User: A tryptophan on a strand of my target touches several parts of my minibinder. The target is a predicted Actinomycetes acetyltransferase, from a group linked to intracellular survival.

Target: MTDLLAEYDAHLGSEPPTGVTLRRLTVPEEMRAALDVQDAVFGGTPRAQRMLREILTRQSNGENVELWAAETNGRIVSAGRIDPISGTPFAGIWGGATLPAYRGRGIYRALTAARVRSAMSHGARWIHSDSTEFSRPILERAGLMRITGTVPWTWQRPAR

Starting binder: SKKKYKPKVKKKVRFKGKTTVQIAVEDEDGNTVDTAVLVINPDDYEDANGEIVLYIAPIQDDD

Advisor: That is target W126. Binder residues 52–58 form a strand that pairs with the W126 strand on one side and target residues 145–150 on the other. All structures and outcomes here are computed, not measured. Each trial changes the template, meaning the best binder so far.

User: What does Q60->R do?

Advisor: It is predicted to be harmless, with no real gain, so the template stays. Loop residue Q60 has no consistent partner, while arginine forms a salt bridge with target D9. Binder D44 also comes near the like-charged target E54, possibly offsetting that.

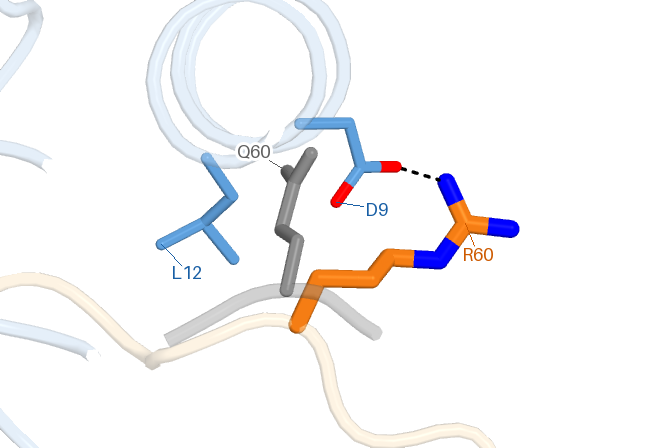
Q60->R is shown near target D9 and L12, with the old side chain gray, the new one orange and target residues blue. Throughout, dashed lines are the polar contacts of just the one model drawn; a bond that most other predictions lack is treated as absent in the text.

User: And Y55->F, in the pairing strand?

Advisor: Computed binding holds level, and Y55 stays. Phenylalanine loses the hydrogen bond to target E140 but still lies against target L139, L144 and their neighbors, suggesting that the ring matters more than the hydroxyl.

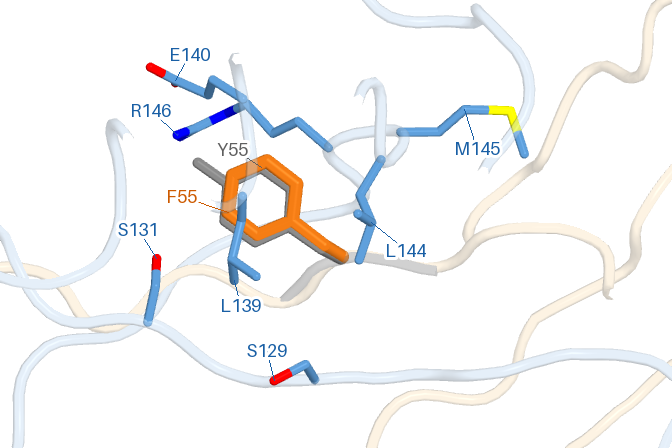
Y55->F is shown among target L139, E140 and L144.

User: What about I56->D?

Advisor: This is a poorer predicted binder. Isoleucine nestles among target W126, H128, M145 and I147. The variant cannot be placed reliably, so its contacts are unknown, but a charge probably suits this largely nonpolar patch badly.

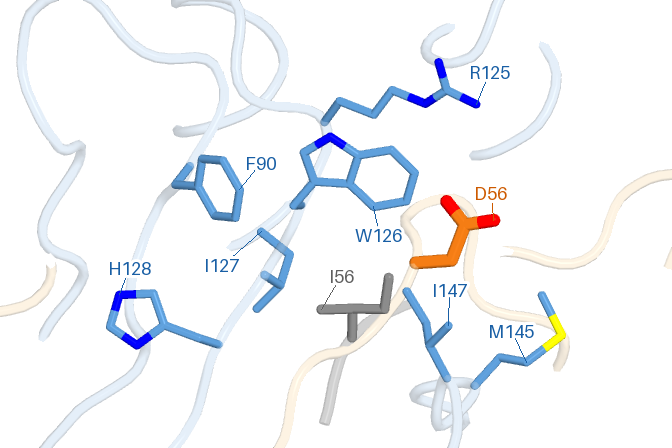
I56->D is shown with target W126, H128, M145 and I147.

User: How does P58->L fare?

Advisor: Computed binding goes up, and L58 enters the template. At this end of the strand, proline touches target W126, whereas leucine also reaches R125. Binder Y5 gains a hydrogen bond to target R125, and binder Q60 bonds to the backbone of target M120 and A124. Removing the rigid proline may help the adjoining loop settle.

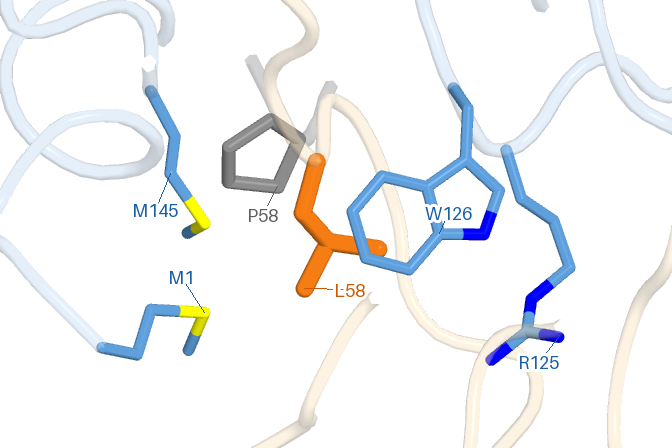
P58->L is shown beside target R125 and W126.

User: And its neighbor, A57->K?

Advisor: The change is computed to be strongly unfavorable. Lysine keeps alanine's backbone pairing with target I127 and contact with L144, and hydrogen-bonds to the backbone of target Y8, but binder Y5 loses its bond to target R125. A long, charged side chain may fit poorly here.

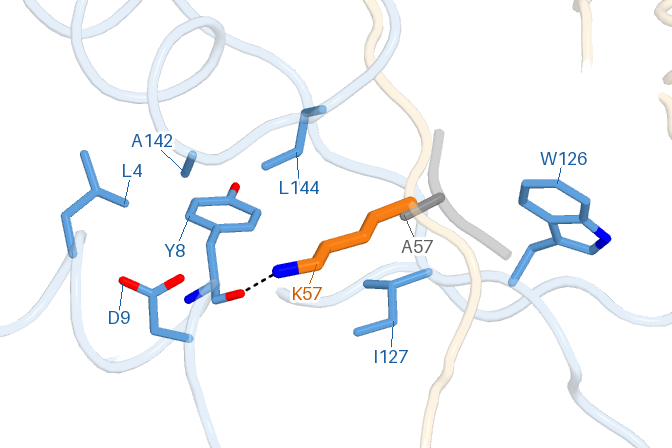
A57->K is shown with target Y8, I127 and L144.

User: What happens with I23->V, in the second strand?

Advisor: It is predicted to be helpful and is carried forward. Isoleucine rests against target I147, which valine only grazes. Meanwhile binder V9 gains contact with I147, and binder A36 with target T88, so the smaller side chain may let the surrounding sheet sit closer.

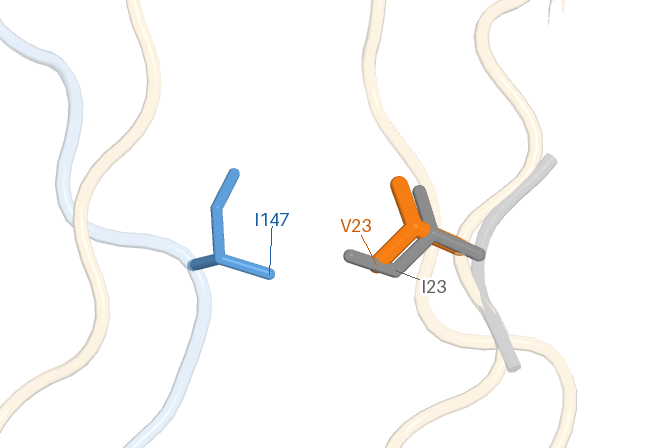
I23->V is shown next to target I147.

User: What about Y5->F?

Advisor: Computed binding goes down. Either ring in this loop touches target W126, but phenylalanine loses the hydrogen bond to target R125. A new backbone bond with target L5 apparently fails to compensate.

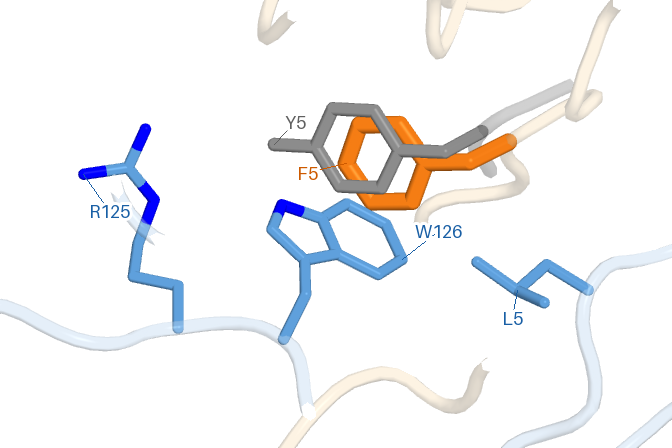
Y5->F is shown with target L5, R125 and W126.

User: And I56->V?

Advisor: The change is predicted to be harmful. Valine still meets target F90, W126 and I147 but no longer reaches H128, and binder Q60 loses its hydrogen bonds to the target backbone. Taken with the aspartate trial, this suggests the position needs both nonpolar character and reach.

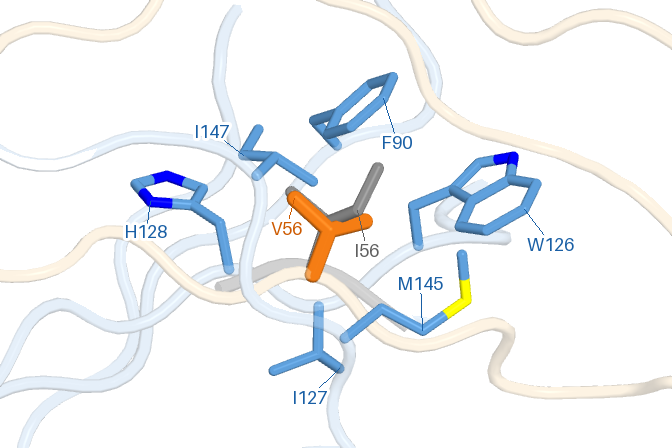
I56->V is shown among target F90, W126, H128 and I147.

User: How about I59->M, just past that strand?

Advisor: It gives a poorer predicted binder. Methionine occupies the same pocket by target V116, M120 and I127, but contact with target Y8 disappears, as do binder Q60's bonds. Branched isoleucine may brace this loop better than a flexible chain.

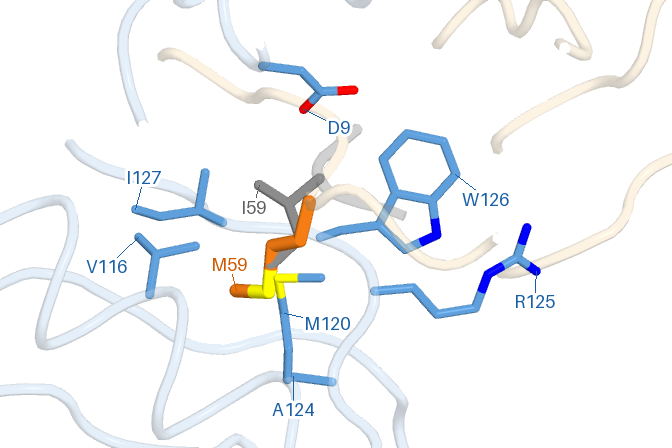
I59->M is shown with target V116, M120 and I127.

User: What does L38->H do in the third strand?

Advisor: Computed binding goes down sharply. Histidine keeps leucine's contact with target H128 and adds a hydrogen bond to target D130, while binder Q60's bonds are lost. The new bond may not repay the cost of taking a polar group out of water.

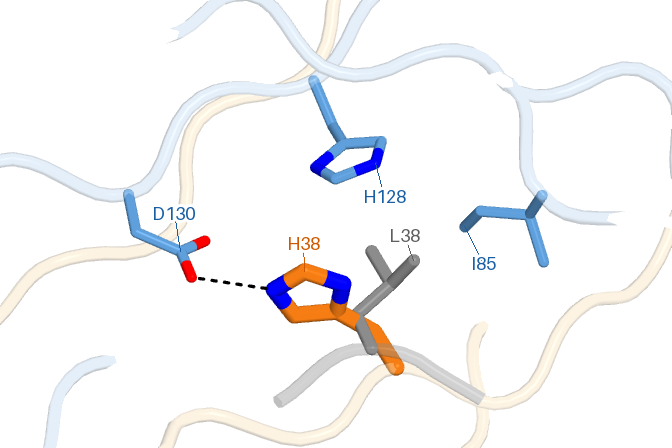
L38->H is shown near target I85, H128 and D130.

User: And D44->E?

Advisor: It is predicted to be harmless, and the template keeps D44. Aspartate just brushes target W94, while the longer glutamate forms a salt bridge with target R47. Such a pairing on a loop may be worth little in competition with water.

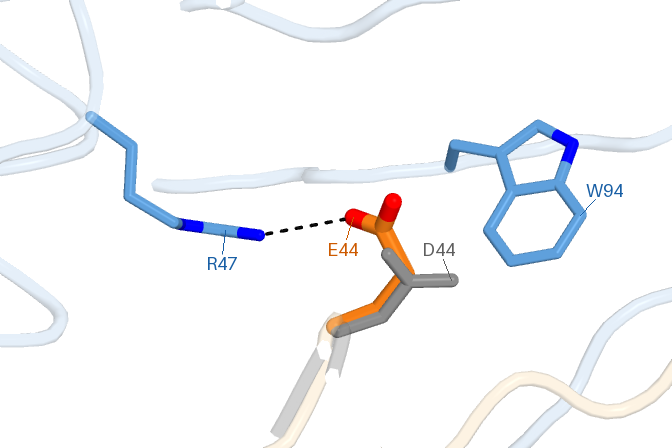
D44->E is shown with target R47 and W94.

User: What about L38->N?

Advisor: This is a much poorer predicted binder. Asparagine still touches target H128 and bonds to D130, but binder I56 loses its own contact with H128. Both polar replacements gain a hydrogen bond yet fare badly, which points to a preference for a nonpolar side chain.

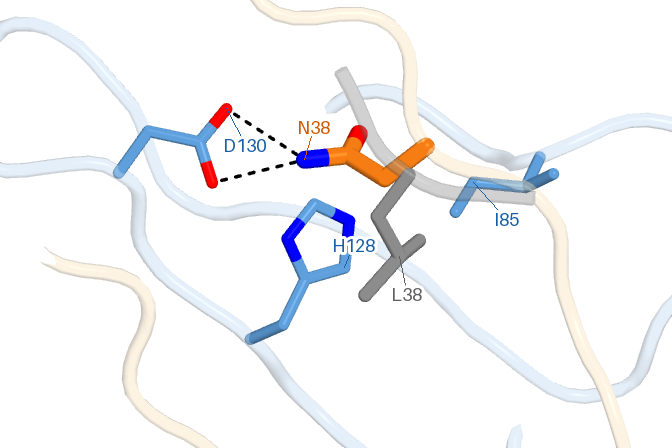
L38->N is shown beside target I85, H128 and D130.

User: How does D61->L fare, in the binder's tail?

Advisor: It is computed to be very unfavorable. A salt bridge with target R125 is traded for leucine's contact with target M120, and binder Q60 loses its bond to the M120 backbone. The charge pair probably helps hold the tail in place.

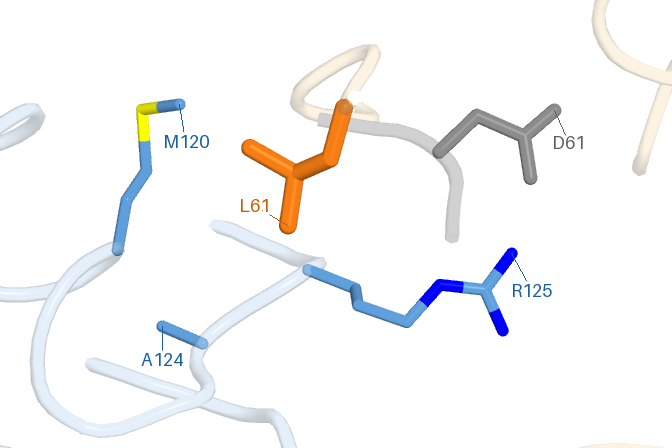
D61->L is shown near target M120, A124 and R125, with the old binder laid onto the new pose.

User: And V25->K, in the second strand?

Advisor: Computed binding goes down. Valine sits against target W126, which lysine hardly reaches. The binder shifts, and its Y5 loses hold of target R125 and W126. A charge seems a poor substitute for nonpolar cover on the tryptophan.

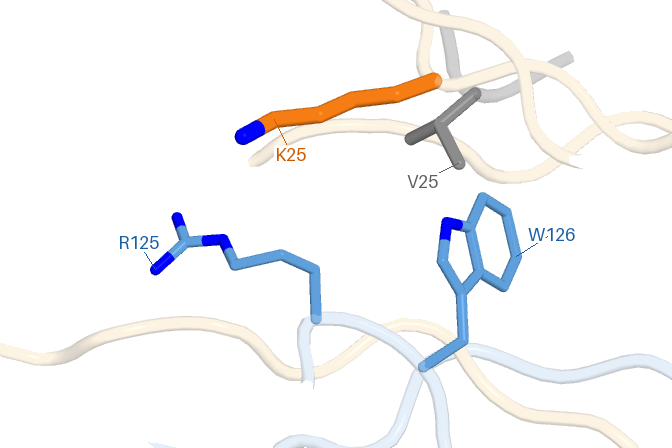
V25->K is shown with target R125 and W126, with the old binder overlaid on the new pose.

User: What about V25->I?

Advisor: This is a better predicted binder and becomes the template. Isoleucine keeps target W126 and extends to target L5 and F90, plausibly filling the nonpolar patch more fully. Binder K2, K4 and Y5 also gain contacts with target E7, L4 and L5 respectively, though some contacts elsewhere lapse, including those gained with I23->V.

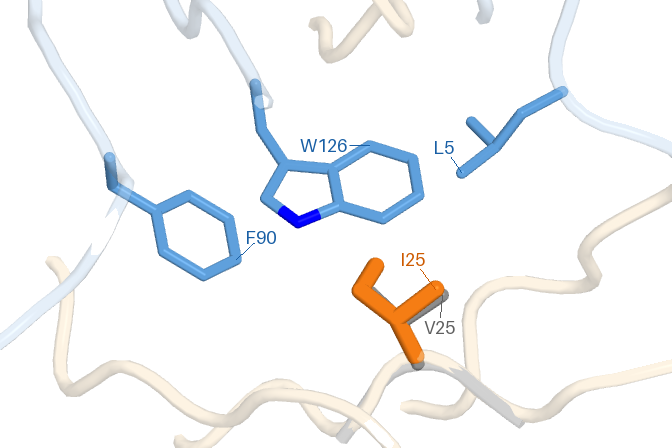
V25->I is shown among target L5, F90 and W126.

User: And K4->A?

Advisor: Computed binding is about the same, so K4 stays. Both side chains in this loop touch target L4, suggesting that lysine's charge adds little. Binder Y55 loses a hydrogen bond to target R136 at no evident cost.

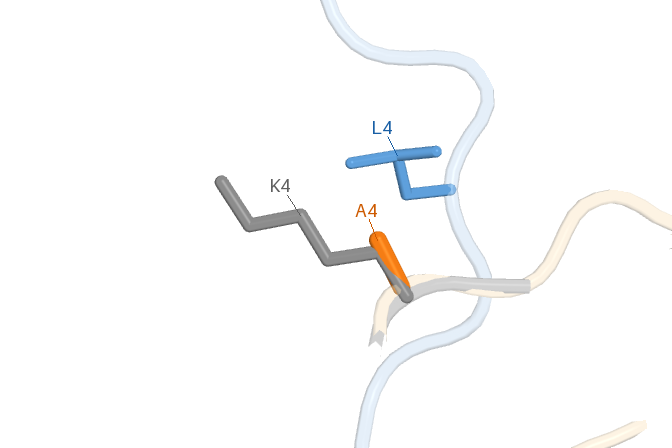
K4->A is shown next to target L4.

User: Which design is best overall?

Advisor: The one carrying P58->L, I23->V and V25->I. It is a far better predicted binder than the start, with a confidently modelled interface.

Final binder: SKKKYKPKVKKKVRFKGKTTVQVAIEDEDGNTVDTAVLVINPDDYEDANGEIVLYIALIQDDD

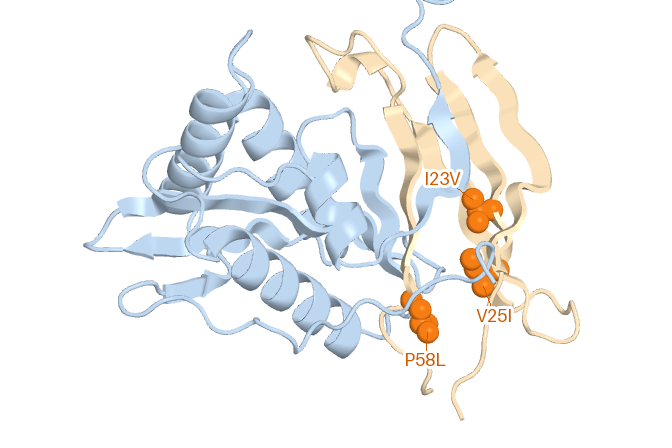
The whole final complex is shown with the target pale blue, the binder pale orange and the side chains that differ from the start as orange spheres.

User: So what does this target want from a binder?

Advisor: The predictions favor a strand that pairs with the target's backbone along both edges. In and just beyond it, they favor an aromatic ring at binder position 55, isoleucine at 56 reaching target H128, small alanine over lysine at 57, leucine over proline at 58, and isoleucine at 59 in the pocket by target V116 and M120.

On the binder's other strands, they favor nonpolar side chains of fitting size: valine at 23, isoleucine at 25 against target W126, and leucine at 38 against target H128. The polar contacts that appear to matter run from binder Y5 and D61 to target R125.

They disfavor charges at binder positions 25, 56 and 57, polar groups at 38, a shorter side chain at 56 and methionine at 59. Extra salt bridges from loop positions 44 and 60 bring no clear predicted gain.